A valine on one of the target's strands sat at the heart of this site, with the framework and loops of a nanobody gathered around it. The target was a T9SS C-terminal target domain-containing protein from Tenacibaculum sp. Every structure and binding effect here was computed, and none was measured.

The target sequence: MNYLWPRILCALLLVTTIMCAQKNKTIKELGAKYNPFRIETKISFKSIRTQAVTLSVINILGKSILIDKITAHKGMNSIAFKHNILSPGMYLYAIETSKEVLSKRFVIK

The starting nanobody, numbered sequentially rather than by an antibody scheme: QVQLVESGGGLVQAGGSLRLSCAASGFAFKDVLMAWYRQAPGKEREWVAAIITGGDWTKYADSVKGRFTISRDNAKNTVYLQMNSLKPEDTAVYYCYVQDEDDYWGQGTQVTVSA

Structure prediction before any mutation:
Amino acid sequence: MNYLWPRILCALLLVTTIMCAQKNKTIKELGAKYNPFRIETKISFKSIRTQAVTLSVINILGKSILIDKITAHKGMNSIAFKHNILSPGMYLYAIETSKEVLSKRFVIK
Amino acid sequence: QVQLVESGGGLVQAGGSLRLSCAASGFAFKDVLMAWYRQAPGKEREWVAAIITGGDWTKYADSVKGRFTISRDNAKNTVYLQMNSLKPEDTAVYYCYVQDEDDYWGQGTQVTVSA
């Protein structure tokens, strides 16, 4: 009986810790919508709260070619940038908040 | 299979230094975002430093700017975090992170900074 109590407490603590770690994500559904028939690419994401967000667009040499800062709203957000002036090739975009940094690749054809 | 193995944590006095290493495998180690995160007891996990392995792009959280340096050795598929001027507030488990279509995390390494 007594040795089961510590095991039950440990299991509850583990579940709580896992749930807290899942709460660390404040930016979800990060993606880019590239259309070669348009001049702009839209970076979209869902934010669980109002927060400052910095977008960086980075070439394969690691140079930031664009930096944009916005206040994201709770819910879906988008940031547009002109891709038609960029050379064809692979790029990365990075989203920074106070708590996290995320990135994804995209290709300009 | 993506694997990240952290090392270099330990106990150090305030004002001291540590160097963390993250050995990476299972993905192409170029043109990806890698980062160090940390989580103190009872707090949310937070990013500390980030690097894109294809160039000179690095970023730091305000709380560590000027004290911590992220770097990489692409020949060894390894990212480093040099931590200088350590403070008790830097006490946390430090996690290596890579984003390669999905999020991948290392096991974490404990850093404890005593007064």
């Amino acid at each position: 009986m007594n040795y089961l109590w510590p095991r039950i407490l440990c299991a509850l603590l583990l579940v709580t810790t896992i749930m807290c770690a899942q709460k660390n994500k404040t930016i979800k559904e990060l993606g880019a919508k590239y259309n070669p028939f348009r001049i702009e690419t839209k970076i979209s994401f869902k934010s669980i709260r109002t927060q400052a967000v910095t977008l960086s667009v980075i070439n394969i040499l690691g140079k930031s070619i664009l930096i944009d800062k916005i206040t994201a709203h709770k819910g879906m957000n988008s940031i547009a940038f002109k891709h038609n002036i960029l050379s064809p090739g692979m790029y990365l975009y990075a989203i920074e908040t106070s708590k996290e940094v995320l990135s994804k690749r995209f290709v300009i054809k | 299979q993506v694997q990240l193995v952290e090392s270099g944590g330990g106990l150090v006095q305030a004002g001291g230094s540590l160097r963390l290493s993250c050995a990476a495998s299972g993905f192409a180690f170029k043109d990806v975002l890698m980062a160090w995160y940390r989580q103190a007891p009872g707090k949310e996990r937070e990013w500390v430093a980030a690097i894109i392995t294809g160039g000179d792009w690095t970023k730091y959280a305000d709380s560590v700017k000027g004290r911590f340096t992220i770097s990489r050795d692409n020949a060894k598929n390894t990212v480093y975090l040099q931590m200088n001027s350590l403070k008790p507030e830097d006490t946390a488990v430090y996690y290596c992170y890579v984003q390669d279509e999905d999020d991948y995390w290392g096991q974490g390494t404990q850093v404890t900074v005593s007064a």

That valine was the target's V101, contacted by the binder's L33, Y37, W47 and A50. Nearby, CDR2 lay against the target's I58, L92 and A94, while CDR3 reached its L102, S103 and K25. Each mutant was built on the best design so far, the baseline, and its substitutions were carried forward only if it outperformed that baseline.

## Mutant 1: Y97F/Q99W

We began in CDR3 with Y97F/Q99W. The binder's Y97 had only grazed the target's V101 and L102, while Q99 had packed against L102 and S103 and hydrogen-bonded to the S103 backbone. Predicted affinity was lower, and no reliable pose emerged. Tryptophan may have been a poor substitute for a slender amide, but the two substitutions could not be separated.

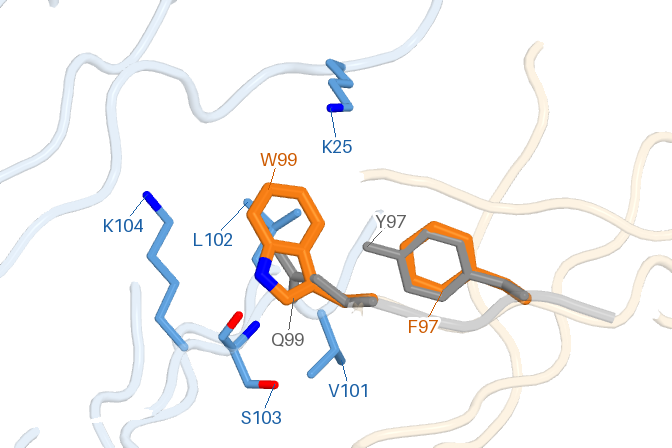
Y97F/Q99W near the target's V101, L102 and S103, with old side chains in gray, new ones in orange and target residues in blue. These views use one predicted model apiece and draw its polar contacts as dashes; the discussion ignores those that don't recur across predictions.

## Mutant 2: Q99I

Q99I changed only the glutamine that bonded to the target's S103 backbone. The result was a large predicted loss, with no dependable placement of the binder. Isoleucine has no polar side-chain atoms, so it presumably left that backbone without a partner.

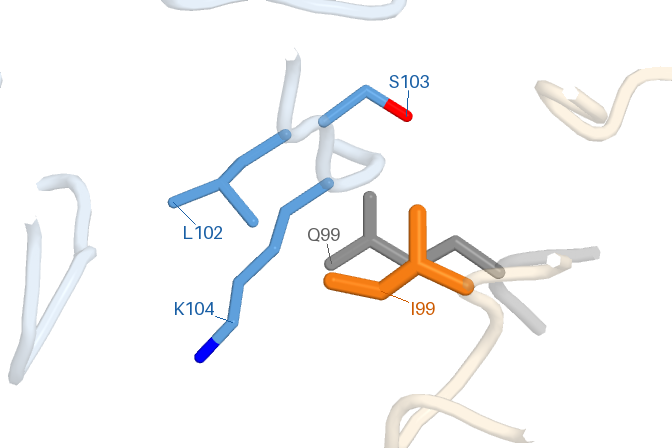
Q99I beside the target's L102, S103 and K104.

## Mutant 3: D103N

Farther along CDR3, D103N replaced an aspartate that formed a salt bridge with the target's K25. This mutant underperformed in silico, and its pose was uncertain. Asparagine keeps nearly the same shape without the charge, which suggested that the charge mattered.

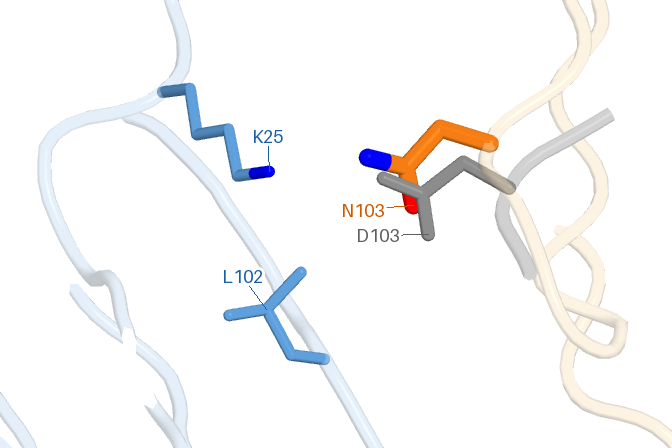
D103N with the target's K25 and L102.

## Mutant 4: Q99L

Q99L put leucine where glutamine had met the target's L102 and S103. Predicted affinity was much lower, again without a trustworthy pose. Leucine is closer in shape to glutamine than isoleucine is, so missing polarity seemed the likelier problem.

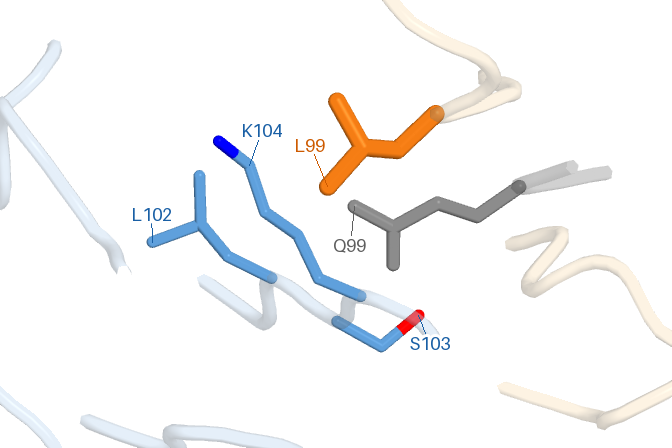
Q99L next to the target's L102, S103 and K104.

## Mutant 5: G55T

In CDR2, G55T added a side chain where glycine had only brushed the target's L61 and G62. It brought a large predicted gain and became the baseline.

The new threonine packed against the target's G62. A glycine leaves room for a neighbor to approach, and threonine may have filled that room while stiffening the binder's loop. Yet the binder's I52 lost its packing on the target's I58, and W57 lost its backbone hydrogen bond with G62, so contacts alone did not explain the size of the gain.

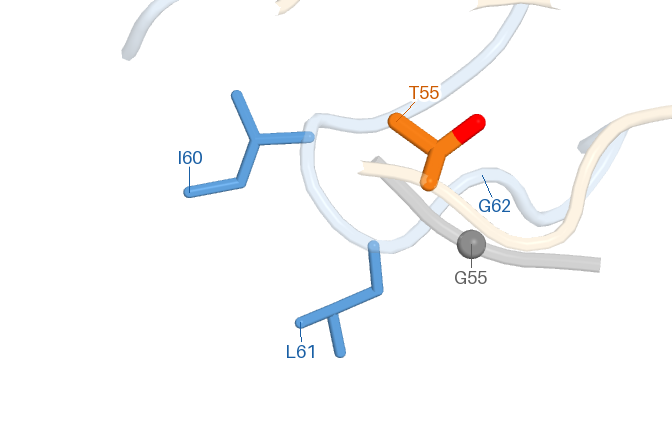
G55T by the target's I60, L61 and G62.

## Mutant 6: I52T

Next came I52T, at a CDR2 isoleucine that rested on the target's L92. The substitution was expected to hurt badly, and the complex could not be modelled with confidence. Threonine is branched like isoleucine but smaller and polar, probably a poor match for a leucine surface.

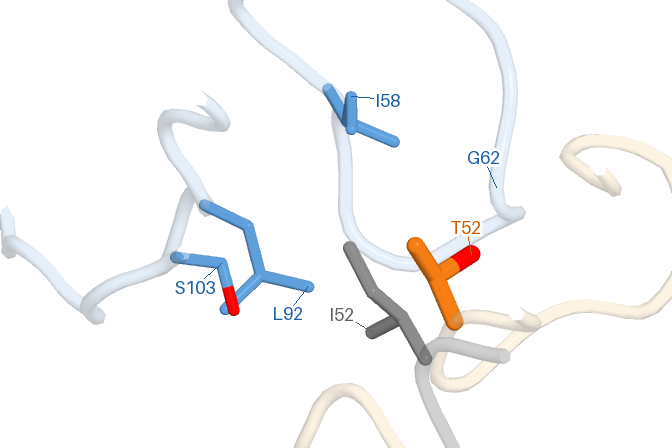
I52T among the target's I58, G62, L92 and S103.

## Mutant 7: A50L/Q99R

A50L/Q99R changed both the alanine touching the target's V101 and the glutamine lying along its L102 and S103. The pair fell far below the baseline in silico.

The binder's L50 still packed on V101, and R99 kept the bond to the S103 backbone but brought positive charge close to the target's K104. The binder's I52 regained its contact with I58, while L33 and W47 lost some of theirs. Repulsion, crowding around V101, or both could have been responsible.

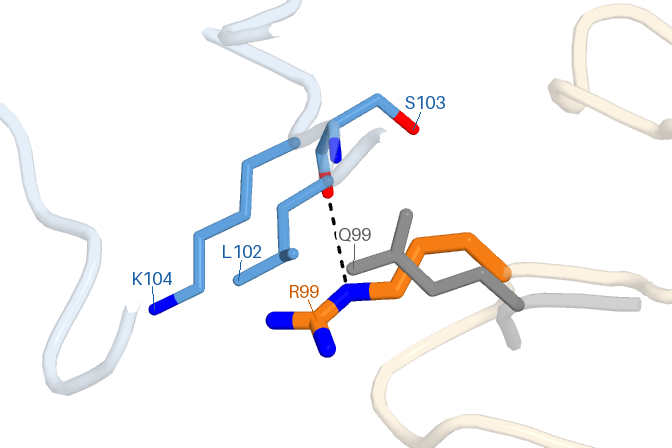
Q99R, from the A50L/Q99R pair, with the target's L102, S103 and K104.

## Mutant 8: L33P/I52H

With L33P/I52H, we looked at two hydrophobic contacts: CDR1's L33 had covered the target's V101, L102 and S103, and I52 had touched its L92. Predicted affinity dropped sharply, and no convincing pose remained. Proline might have distorted the backbone, and histidine might have been too polar, but neither was tested alone.

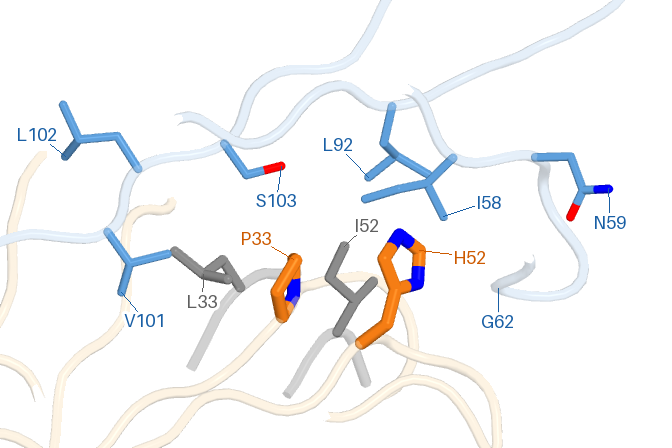
L33P/I52H laid onto the earlier design's pose, near the target's L92, V101, L102 and S103.

## Mutant 9: D103R

D103R reversed the charge of the residue paired with the target's K25. This was a predicted loss. The arginine packed on the target's K25 and L102, hydrogen-bonded to its I27 backbone and formed a salt bridge with its E100. Those additions apparently could not make up for placing a positive charge beside K25.

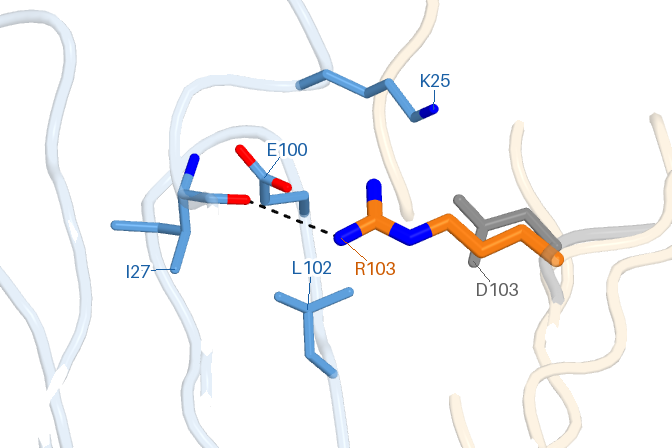
D103R with the target's K25, I27, E100 and L102.

## Mutant 10: Y97P

Y97P replaced the tyrosine at the fringe of the target's V101 and L102. The mutant underperformed in silico. Proline made no lasting contact, and the binder also lost L33's packing on L102, E46's salt bridge to K99 and W47's bond to the E100 backbone. Losses so scattered suggested a disturbance of the nanobody's own backbone.

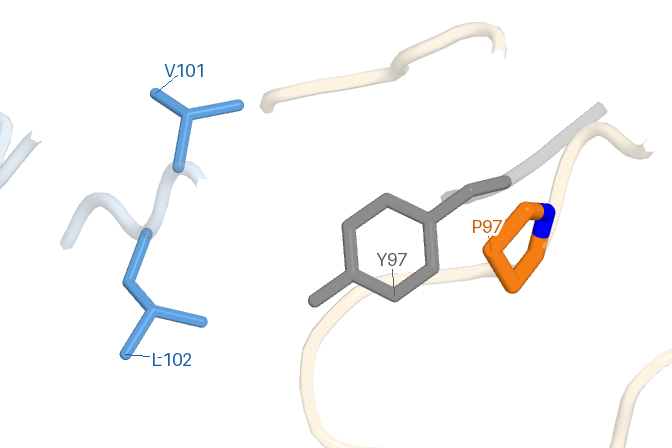
Y97P near the target's V101 and L102.

## Mutant 11: Q99E

Q99E swapped amide for acid at the contact with the target's L102 and S103. Predicted affinity was far lower. Glutamate still touched L102 and bonded to the S103 backbone, but no longer packed on S103, and the binder's W47 lost its bond to the target's E100 backbone. Such modest changes hardly explained the drop; burying a charge may have been the real cost.

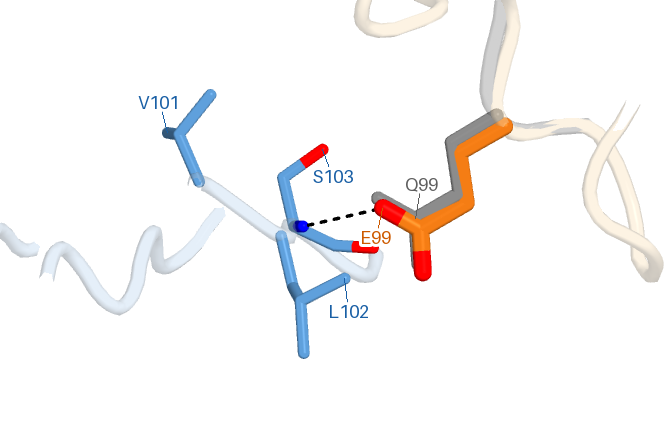
Q99E against the target's V101, L102 and S103.

## Mutant 12: D103L

D103L put a hydrocarbon in place of the aspartate facing the target's K25. It was expected to hurt binding, and leucine found no stable partner on the target. Like asparagine and arginine, it lacked the negative charge this position seemed to need.

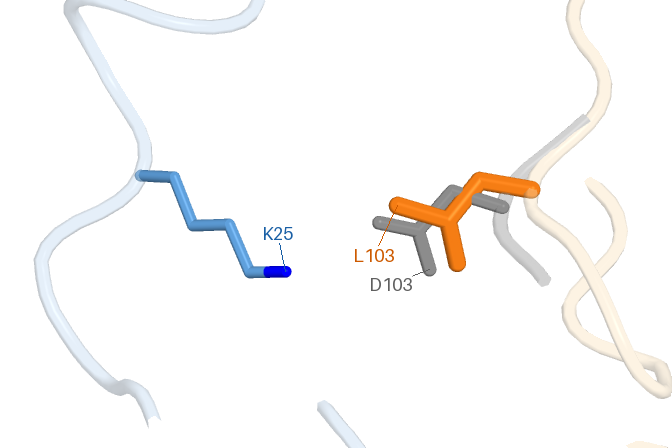
D103L and the target's K25.

## Mutant 13: K59N/D103E

K59N/D103E altered two salt bridges, from CDR2's K59 to the target's E96 and from D103 to the target's K25. The pair outperformed in silico and joined G55T in the baseline.

The binder's N59 now hydrogen-bonded to E96, while the longer E103 kept the bridge to K25 and also packed against it. Elsewhere, the binder's D56 gained a backbone-to-backbone bond with the target's L61, and D100 gained a salt bridge with its R105. A slight resettling of the interface may have helped, though neither substitution could be credited alone.

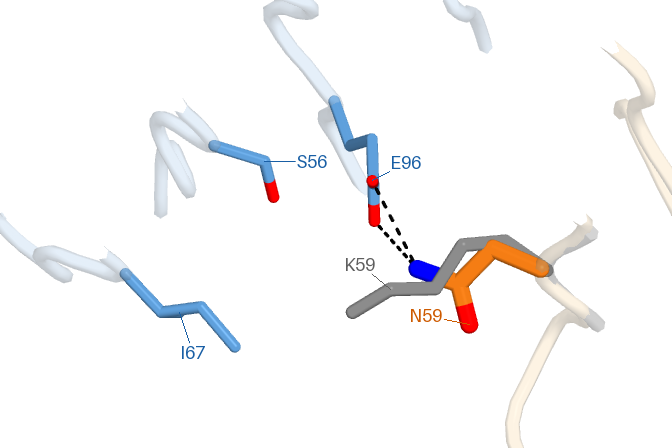
K59N, from the K59N/D103E pair, with the target's S56, I67 and E96.

## Mutant 14: D31Y

In CDR1, D31Y replaced an aspartate whose only contact was a hydrogen bond from its backbone to the target's R105. Predicted affinity was higher, and the substitution was carried forward.

Tyrosine preserved that bond and packed on the target's I60 and M90, while the binder's T55 also reached I60. The ring probably helped by covering a hydrophobic patch that aspartate had left unused.

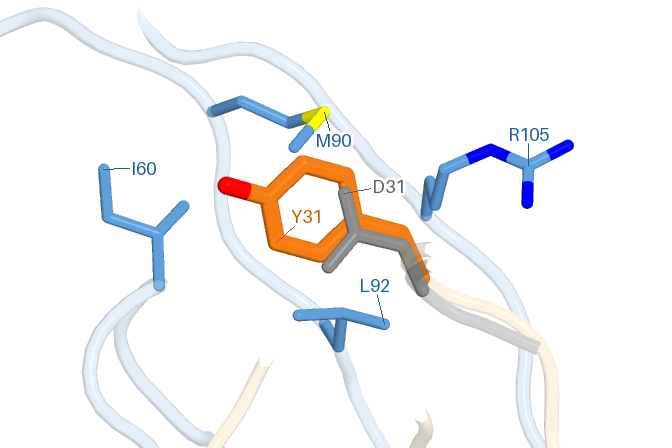
D31Y among the target's I60, M90, L92 and R105.

## Mutant 15: I52D

I52D introduced an acid where isoleucine packed on the target's L92. A large predicted loss followed. Aspartate still touched L92, but the binder's Y31 came away from the target's I60 and M90, and E44 from its K99. As with threonine, a polar group seemed unwelcome on this hydrophobic surface.

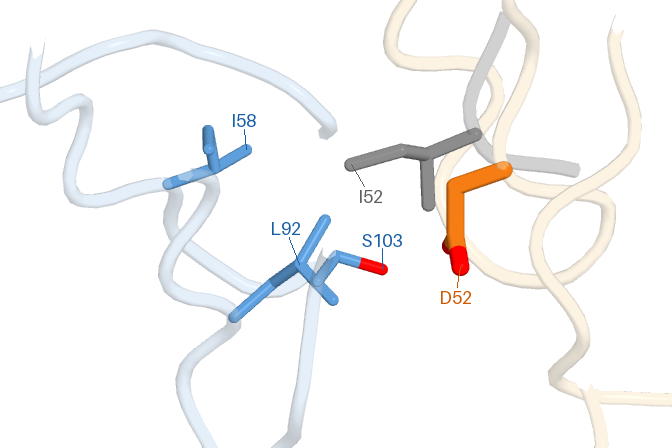
I52D near the target's I58, L92 and S103.

## Mutant 16: D56I

D56I changed a CDR2 residue joined to the target's L61 backbone to backbone. Predicted affinity was about the same, so the baseline stayed. Isoleucine kept the bond and packed on the target's G62; the binder's Y31 gained a contact with L92, and T55 shifted from I60 to L61. The side chain probably mattered little because the main chain made the bond.

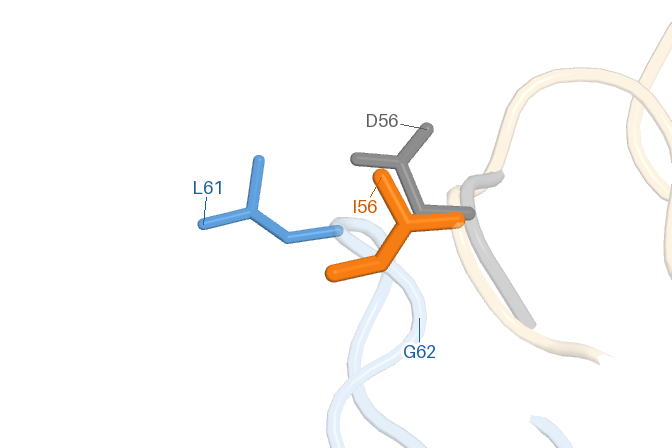
D56I beside the target's L61 and G62.

## Mutant 17: Y97K

Y97K returned to the tyrosine skimming the target's V101 and L102. The mutant roughly tied the baseline in silico and was not kept. Lysine made equally faint contact, and the binder's W47 lost its bond to the target's E100 backbone. The ring thus appeared dispensable, consistent with proline's penalty arising from the backbone.

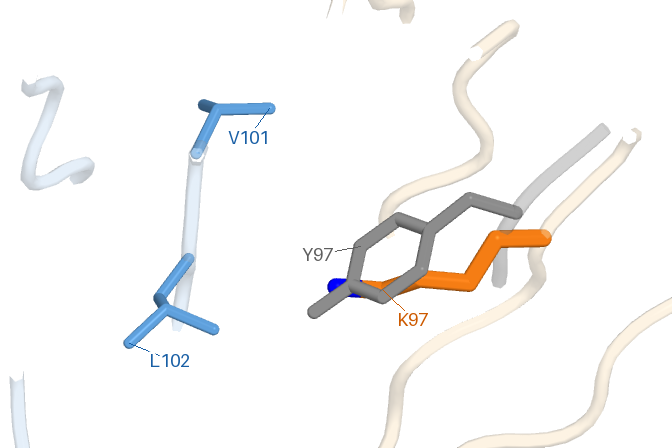
Y97K by the target's V101 and L102.

## Mutant 18: Q99N

Q99N shortened the glutamine that packed on the target's L102 and bonded to its S103 backbone. There was no clear predicted change, and glutamine was retained. Asparagine kept the bond, although neither it nor the binder's L33 now packed on L102. Given the hydrophobic and charged replacements, a neutral amide seemed more important than its length.

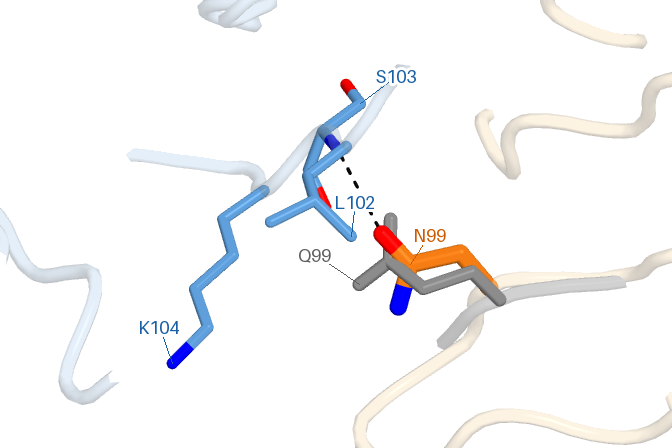
Q99N with the target's L102, S103 and K104.

## Mutant 19: Y31M

Y31M exchanged the ring lying on the target's I60 and M90 for a flexible chain. Predicted affinity was lower. Methionine kept the backbone bond to the target's R105 and packed on I60 and L92, but missed M90, and the binder's T55 lost its contact with I60. A broad ring probably covered this patch better.

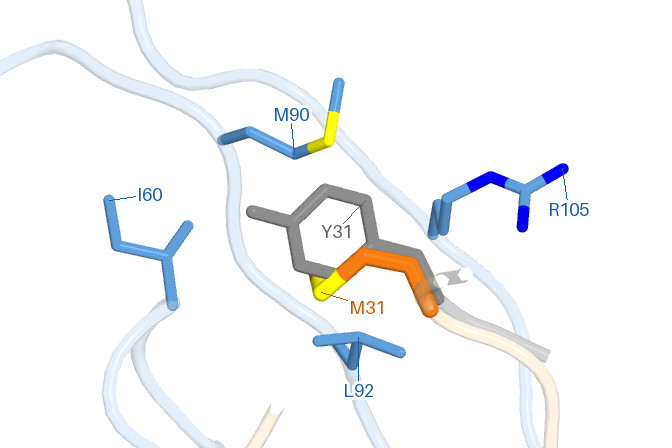
Y31M among the target's I60, M90, L92 and R105.

## What the predictions favored

The best design carried D31Y/G55T/K59N/D103E. It far outperformed the start in silico, with a confidently modelled interface.

Its sequence: QVQLVESGGGLVQAGGSLRLSCAASGFAFKYVLMAWYRQAPGKEREWVAAIITGTDWTNYADSVKGRFTISRDNAKNTVYLQMNSLKPEDTAVYYCYVQDEDEYWGQGTQVTVSA

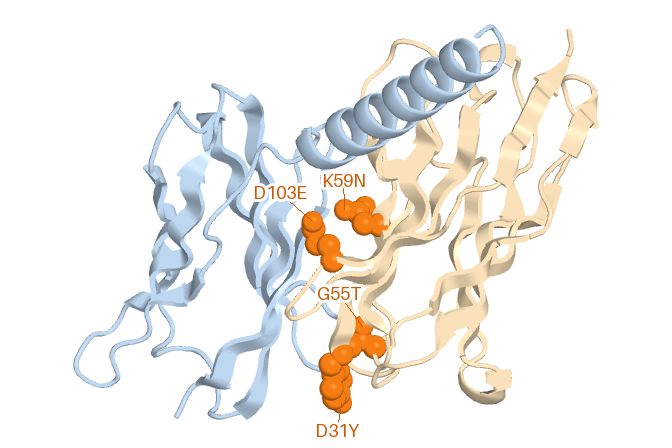
The whole final complex, with the target in pale blue, the binder in pale orange and the side chains that differ from the start as orange spheres.

In the model, the binder's L33, Y37, W47 and A50 still enclosed the target's V101, and W57 lay on its I58 and A94. None of these binder residues was changed alone, so their importance was inferred from their contacts.

Around that core, the predictions favored an aromatic ring at binder position 31 over the target's I60 and M90, a hydrophobic isoleucine at 52 against L92, and threonine rather than glycine at 55 beside G62. They favored a neutral amide at binder position 99 for the target's S103 backbone, and an acid at 103 for its K25. Asparagine at 59 suited the target's E96, though it was tested only alongside D103E.

Binder positions 56 and 97 had some freedom. The choices predicted to hurt were polar or charged side chains at 52, hydrophobic or charged ones at 99, proline at 97, and giving up the negative charge at 103.